Q: Which surface does the binder cover on this target, a polymerase beta nucleotidyltransferase domain-containing protein from Gammaproteobacteria?

The target sequence is: MIINLDKISPLNHEVISFFEELANNPKVEELIVFGSRACGDYDTYSDVDLAVVAPTFTKAEWVMLYAQAIHDIRTVLKISIVNYVSNPERLKKRIRQNGVVIYES

The starting antibody Fv is: VH: QVQLQQWGAGLLKPSETLSLTCAVYGVSYGNYYYYWIRQPPGKGLEWIGEISQSGTTLYNPSLKSRVTISVDTSKNQFSLKLSSVTAADTAVYYCARDEIIFSGGTFEFNNIWGQGTMVTVSS VL: DIQMTQSPSSLSASVGDRVTITCRASQSVGSFVNWYQQKPGKAPKLLIYANSFLQSGVPSRFSGSGSGTDFTLTISSLQPEDFATYYCQQWTNTESTFGQGTKLEIK

Modelled complex:
């Protein structure tokens, strides 16, 4: 398993499998879990917030990723998948300050 | 409904540079792509090009040598420059934005257009 | 350059009819096709994003289908407010192209 989940709350297999498939994409440089799951304020139904660092992803690749997430992740958890690079610097800083890096290429 | 605000000079002489600007509303965790599209009177839509929030551009190959699209995040604006205009560049020019979001387990997209700016190049 | 050829260029139909409009790409564009409606004097309005994602607020009588090179917009039961010109648009990784448009006339 090329992702490191030691510092975040347990995730179901569908989410883990989706994150591992993302990490296998050569254009993905980092995956960062942020929000409640990263900072210890979590329960079984806490949202999953993932920032994806993929500077060379095209619009088509983002749409394909999101379509795949809808198809593959069948869970009651609310999941957000964020394009890290497209965010303003203030939001990038919040992700870094409150997040856990689970993968680096 | 919601409509982007766009502005710029609408009457040009041949060889001048067309310059149009479009306002960008607040940006959140989504993916944002900004477009310029034109429509000659009585004719169809022609894609001019696009720019991502991070500054990556794609241009219509037939216009690429004359077109520059830029985004200024400090002013919340994106712009079009089209150099060396001729009468063939007479059209309504639209800006548009895609917002593409995966949040709360749902895939959402919002597409909004500007009001259009009629640009006439005299002959 | 990727060409998008719409068919038909114009079409007359009655309220309640099922209407189909097609676009053919000169090479595969995957599912990266949008459909727009434009009324005279107005900016285009997105109906269908990426072939199958219906825009919020668009009636469910509008649907998109196809993949690769052949794409179809369907209006299942034509309404009077559907009088407009319709455009397809491909958007791949390198460029975007609109079809030439289909003018839909009611009656």
């Amino acid at each position: 398993m090329i992702i490191n989940l030691d510092k975040i709350s347990p995730l179901n297999h569908e989410v883990i499998s989706f994150f591992e498939e993302l990490a296998n994409n050569p254009k993905v440089e980092e995956l960062i879990v942020f929000g409640s799951r990263a900072c210890g304020d979590y329960d079984t139904y806490s949202d999953v917030d993932l920032a994806v660092v993929a500077p060379t992803f095209t619009k088509a690749e983002w749409v394909m990723l999101y379509a795949q997430a809808i198809h593959d992740i069948r869970t009651v958890l609310k999941i957000s998948i964020v394009n890290y690079v497209s965010n303003p610097e203030r939001l990038k800083k919040r992700i870094r300050q409150n997040g856990v890096v689970i993968y680096e290429s | 409904q919601v409509q982007l605000q766009q502005w710029g000079a609408g009457l040009l002489k041949p060889s001048e540079t067309l310059s149009l600007t479009c306002a960008v509303y607040g940006v959140s965790y989504g993916n944002y792509y900004y477009y310029w599209i034109r429509q000659p009177p009585g004719k169809g839509l022609e894609w001019i090009g696009e720019i991502s929030q991070s500054g990556t551009t794609l241009y219509n190959p037939s216009l690429k040598s004359r077109v520059t699209i830029s985004v200024d995040t400090s002013k919340n604006q994106f712009s079009l420059k089209l150099s060396s205009v001729t009468a063939a560049d007479t059209a309504v020019y639209y800006c548009a934005r895609d917002e593409i979001i995966f949040s709360g387990g749902t895939f959402e997209f919002n597409n909004i257009w500007g009001q259009g700016t009629m640009v006439t190049v005299s002959s | 350059d990727i060409q998008m050829t719409q068919s038909p260029s114009s079409l007359s139909a009655s309220v309640g009819d099922r209407v189909t409009i097609t676009c053919r790409a000169s090479q595969s564009v995957g599912s990266f096709v949008n459909w727009y409606q434009q009324k005279p004097g107005k900016a285009p309005k997105l109906l269908i994003y990426a072939n199958s994602f219906l825009q919020s607020g668009v009636p469910s009588r509008f649907s998109g289908s196809g993949s690769g090179t052949d794409f179809t917009l369907t209006i299942s039961s034509l309404q009077p407010e559907d009088f407009a010109t319709y455009y397809c648009q491909q958007w791949t990784n390198t460029e975007s192209t609109f079809g030439q448009g289909t003018k839909l006339e009611i009656k």

A: It covers the helix running from K59 to I70, the strand around I79 to I81, and a patch near S86 and P88. Target residues carry no prefix, while binder residues take H: or L: for the heavy or light chain, each numbered sequentially. Every structure and every effect on binding here comes from computation, not experiment.

Q: What does H:T106→K do to the binder's affinity for the target?

A: It is predicted to raise it. Neither threonine nor lysine holds a lasting target contact at this CDR-H3 position, so the contacts do not explain the gain. The swap enters the parent sequence, the best design so far, on which each new round builds.

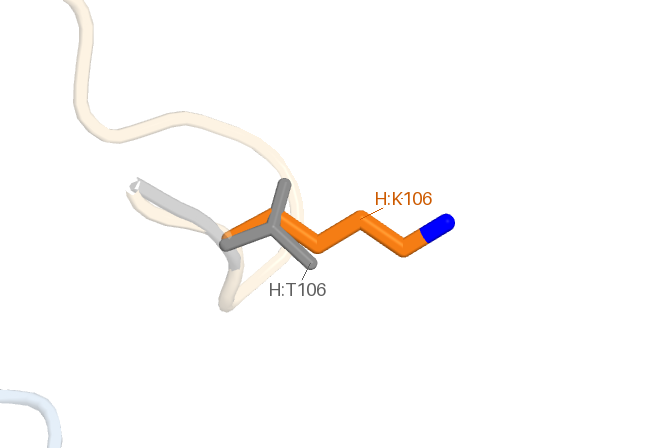
H:T106→K, old side chain gray and new one orange, with no target residue (blue in close-ups) near enough to draw. The close-ups each come from a single predicted structure, whose polar contacts are dashed; the text goes by what most predictions agree on, which may be fewer bonds.

Q: Categorise H:I101→M, H:F102→W and H:F107→W together: affinity-enhancing, affinity-reducing or affinity-neutral.

A: Strongly affinity-reducing in the prediction, so the parent sequence stands. In CDR-H3, H:F102 lies against Y66, A69, I70 and the strand, with a backbone hydrogen bond to I81. Tryptophan bonds to the backbone of I79 instead, while H:S103 and H:G104 lose bonds to S80 and I79. H:W107 gives up A67 and I70, and H:M101 loses a faint touch on Y66. Larger rings may pry the loop off the strand, though no single swap can be blamed.

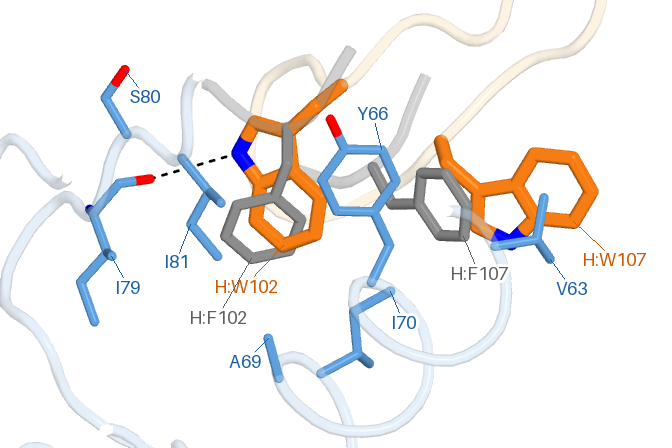
H:F102→W and H:F107→W with target V63, Y66, A69, I70 and I79 to I81.

Q: Would L:N93→S help or hurt the interaction?

A: Neither, really, as modelled. This CDR-L3 asparagine meets T58 in the starting design but has no stable contact in the current parent sequence. The shorter serine rests against T58 without evident benefit and is not adopted.

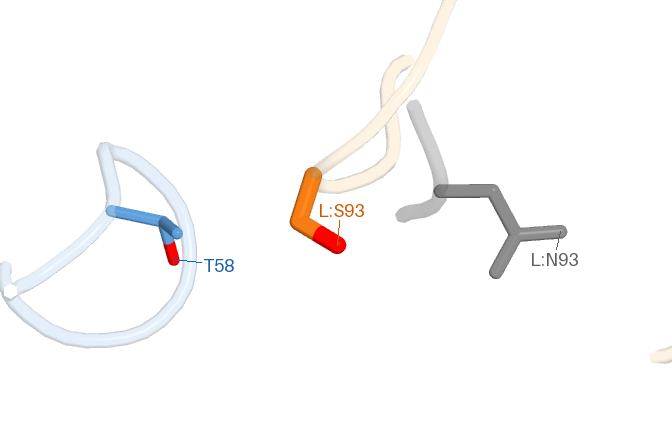
L:N93→S beside target T58.

Q: Give me a call on L:F32→Y: keep, cut or indifferent?

A: Indifferent; predicted binding is flat. The CDR-L1 phenylalanine sits against A60 and M64 on the helix, and tyrosine retains only A60. That suggests neither the added hydroxyl nor the M64 contact matters much. Phenylalanine stays.

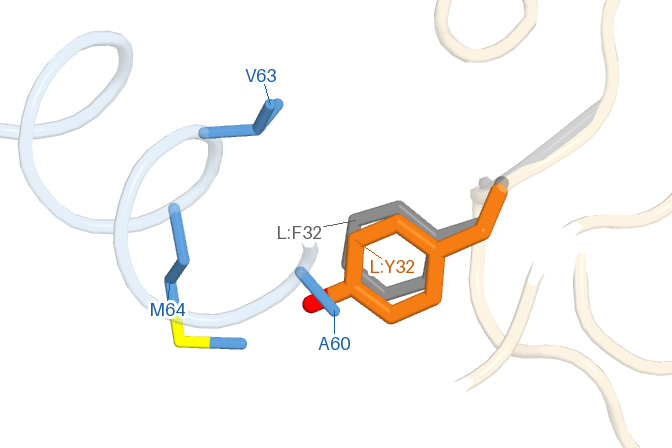
L:F32→Y with target A60, V63 and M64.

Q: Does H:Y33→F render the binder less effective at binding the target?

A: No, it is expected to be about equally effective. The CDR-H1 tyrosine lies against K59, and phenylalanine keeps that contact while adding T58 and W62. Elsewhere, CDR-H2 gains contacts with P55, but a salt bridge from H:E50 to K59 and some CDR-H3 packing disappear. The hydroxyl looks dispensable, though the parent sequence retains tyrosine.

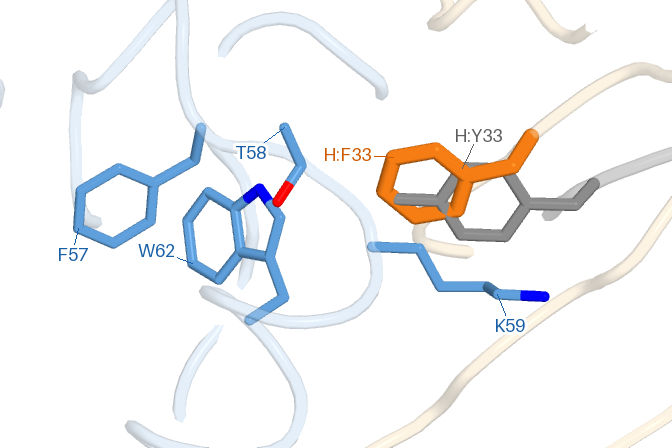
H:Y33→F with target F57, T58, K59 and W62.

Q: What does H:F109→M do to affinity?

A: Nothing meaningful; computed affinity holds steady, and the swap is left out. This CDR-H3 ring only grazes V63, and methionine finds no regular partner. The salt bridge from H:E50 to K59 again vanishes without a clear cost.

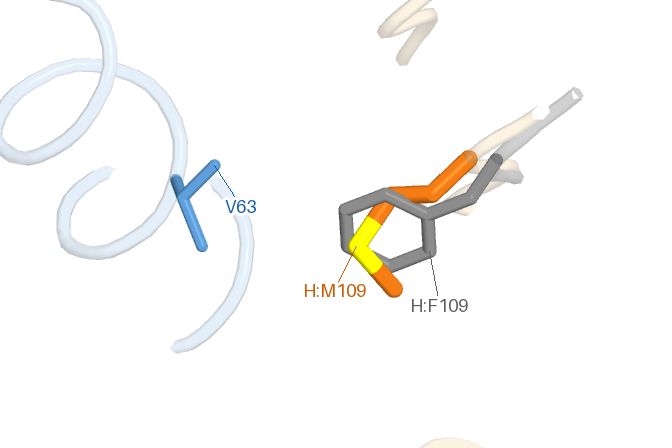
H:F109→M near target V63.

Q: How would you categorise H:I100→L, L:Y49→F and L:W91→V as a set?

A: Affinity-enhancing by prediction, and all three join the parent sequence. In CDR-H3, leucine keeps V63 and Y66 but trades K59 for W62. Framework residue L:49 loses its glancing contacts, and the small valine in CDR-L3 only brushes K59 and A60, where tryptophan pressed on both and on V63. Meanwhile L:F53 reaches A67 and I70, and L:N93 reaches E61, although heavy-chain contacts with L91, S86 and Y66 are lost elsewhere. Removing bulk may let the light chain settle differently on the helix, but the credit belongs to the set.

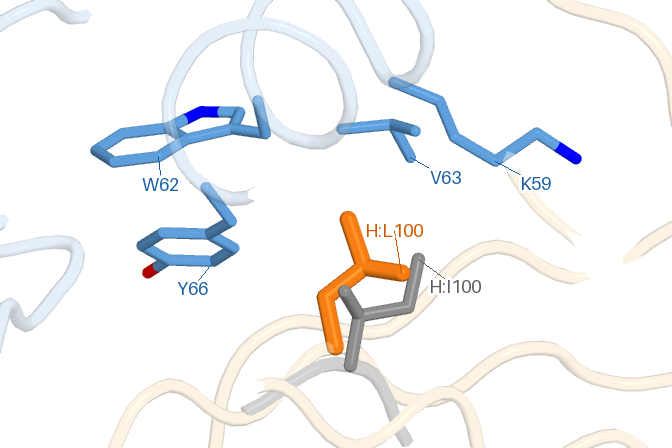
H:I100→L with target K59, W62, V63 and Y66.

Q: Would H:Y33→Q help or hurt?

A: Hurt, and badly, in the model, so it is dropped. Glutamine hardly reaches K59, probably because it lacks a flat face to support the lysine's hydrocarbon stem. H:F102 also loses S80, and H:F109 loses V63. The H:E50 salt bridge goes too, but earlier rounds tolerate that, making the missing ring the likelier cause.

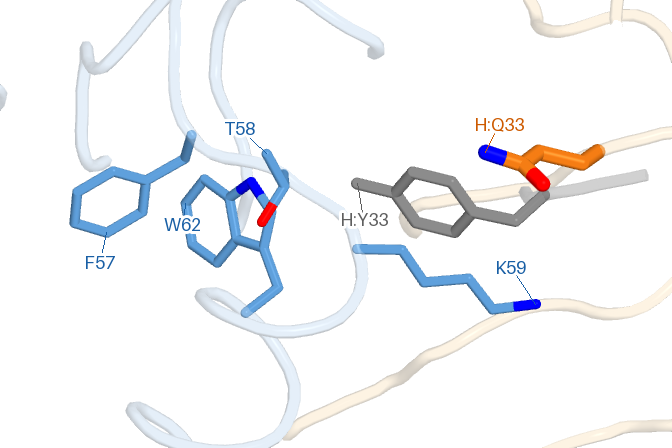
H:Y33→Q with target F57, T58, K59 and W62.

Q: What is your call on H:Y33→Q with H:D98→Q and H:F107→I: keep, cut or indifferent?

A: Cut; predicted binding worsens sharply. In the parent sequence, H:Y33 supports K59, H:D98 in CDR-H3 pairs with its charge, and H:F107 covers V63, Y66, A67 and I70. The variant cannot be placed reliably on the target, so its contacts are unknown. Since H:Y33→Q is damaging alone, this round says little about the other two swaps.

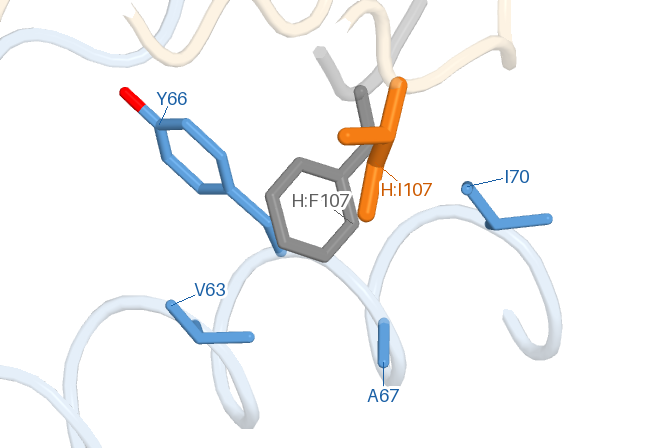
H:F107→I with target V63, Y66, A67 and I70.

Q: Does H:Y33→P make the binder less effective?

A: Yes, far less effective by computation, and tyrosine stays. No trustworthy bound arrangement emerges. Proline removes the aromatic surface next to K59 and also restricts the backbone, either of which could contribute.

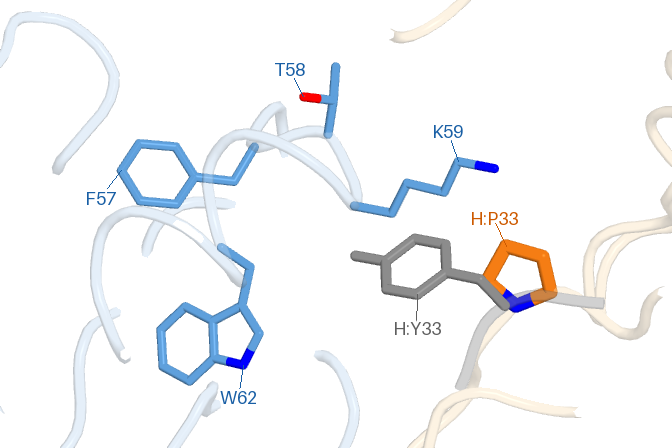
H:Y33→P with target F57, T58, K59 and W62.

Q: What happens to affinity with H:K106→R?

A: It is predicted to hold steady. Lysine and arginine are both long and positively charged, and both merely skim I70 from CDR-H3. The parent sequence keeps lysine.

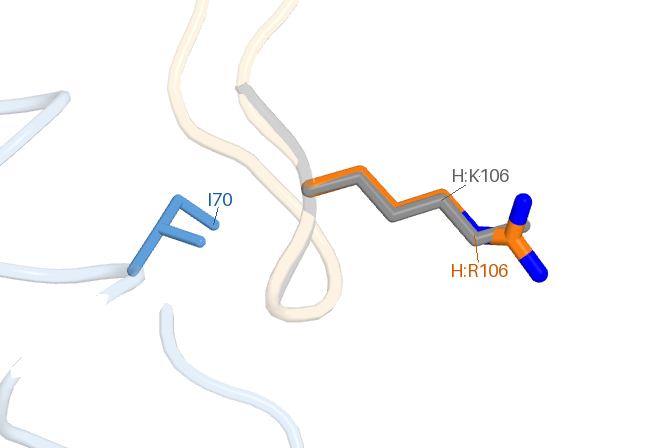
H:K106→R near target I70.

Q: Categorise L:V91→P: enhancing, reducing or neutral.

A: Affinity-neutral as modelled, so valine remains. Valine lightly touches K59 and A60, and proline only A60. A hydrogen bond from L:N93 to T58 is lost, while H:L58 gains T58 and L:F32 gains M64. With so little direct contact, this CDR-L3 position seems to accept either compact residue.

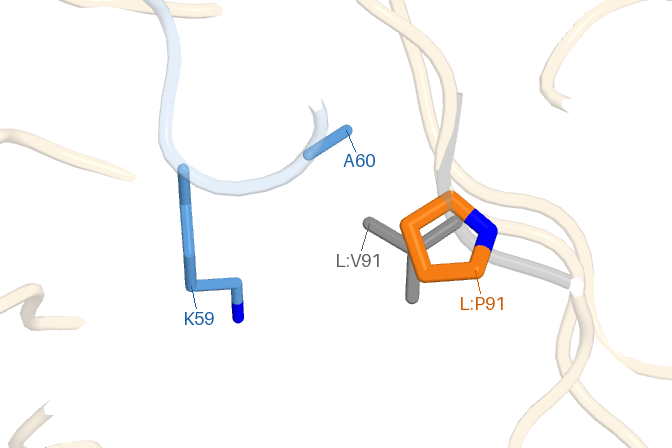
L:V91→P with target K59 and A60.

Q: Would combining H:Y33→N, H:S103→G and L:F32→K help or hurt?

A: Hurt greatly, according to the prediction, and none is kept. The swaps remove the ring against K59, the CDR-H3 hydroxyl that bonds to S80, and the CDR-L1 ring on A60 and V63. A new lysine near K59 might also be repelled. The modelled complex is too uncertain to confirm that, and the three effects cannot be separated.

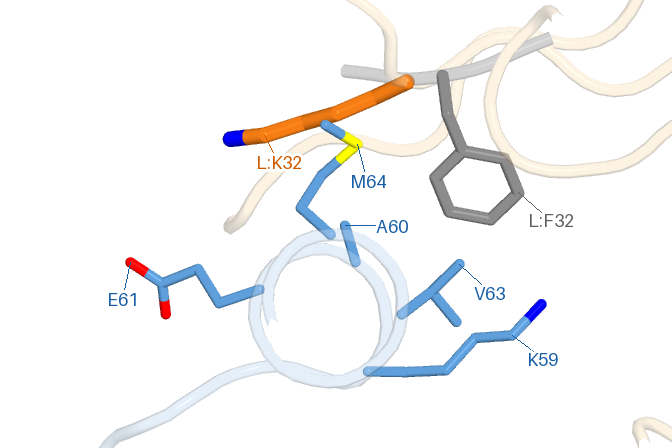
L:F32→K with target K59, A60, E61, V63 and M64.

Q: Keep, cut or indifferent on H:Y33→R?

A: Cut; expected binding is much worse. The binder adopts a different pose, with the arginine against R74, a residue of like charge. Plausibly, a positive side chain is a poor neighbour for K59, and losing the ring further undermines the original fit.

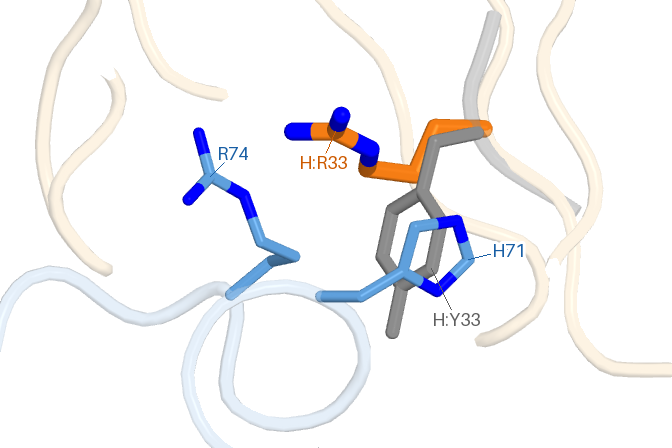
H:Y33→R with target H71 and R74, the old binder laid onto the new pose.

Q: Does H:G105→N render the binder less effective?

A: No, it is predicted to be more effective, and it enters the parent sequence. Glycine in CDR-H3 offers only a backbone hydrogen bond to I79. Asparagine preserves it, rests against I79, and uses its side-chain amide to bond to the backbones of L77 and I79. H:G104 loses its bond to S80, while H:Y29 regains L91. The gain probably comes from satisfying exposed backbone groups where the target's loop becomes a strand.

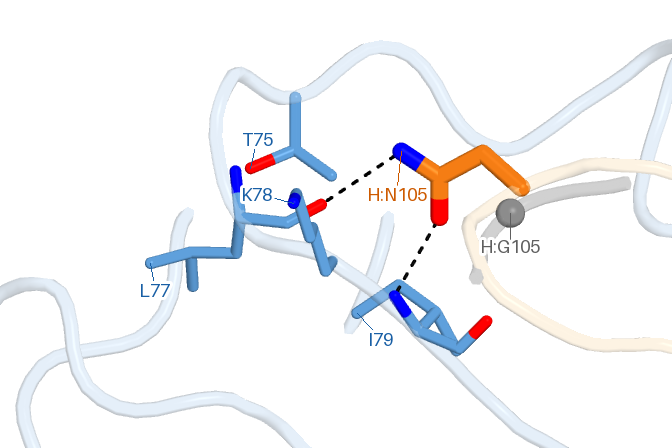
H:G105→N with target T75, L77, K78 and I79.

Q: Which design comes out best overall?

A: The one carrying H:I100→L, H:G105→N, H:T106→K, L:Y49→F and L:W91→V. Its predicted binding is far better than the starting design's, and its interface is modelled with confidence.

Its sequence is: VH: QVQLQQWGAGLLKPSETLSLTCAVYGVSYGNYYYYWIRQPPGKGLEWIGEISQSGTTLYNPSLKSRVTISVDTSKNQFSLKLSSVTAADTAVYYCARDELIFSGNKFEFNNIWGQGTMVTVSS VL: DIQMTQSPSSLSASVGDRVTITCRASQSVGSFVNWYQQKPGKAPKLLIFANSFLQSGVPSRFSGSGSGTDFTLTISSLQPEDFATYYCQQVTNTESTFGQGTKLEIK

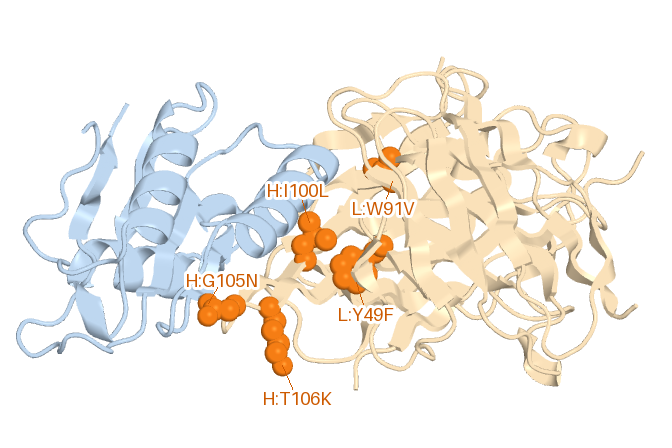
The whole final complex, target pale blue and binder pale orange, with side chains that differ from the start as orange spheres.

Q: What does this target want from a binder?

A: At K59, the predictions favor an aromatic ring at H:33, either tyrosine or phenylalanine. Acidic H:D98 and H:E50 pair with that lysine, although the H:E50 bridge appears expendable and H:D98 is never swapped alone.

Along the helix, they favor hydrophobic cover from leucine at H:100 and phenylalanines at H:102 and H:107, joined by rings at L:32 and L:53. The leucine's advantage is seen only together with L:F49 and L:V91. At the strand, they favor hydrogen bonds from the backbones of H:102, H:104 and H:105, supplemented by H:S103 and an asparagine at H:105. Lysine or arginine suits H:106, for reasons the contacts leave open.

The swaps tried singly at L:32, L:91, L:93 and H:109 change little. What the predictions disfavor is replacing the H:33 ring with glutamine, proline or arginine, and enlarging both H:F102 and H:F107 to tryptophan, at least alongside H:I101→M.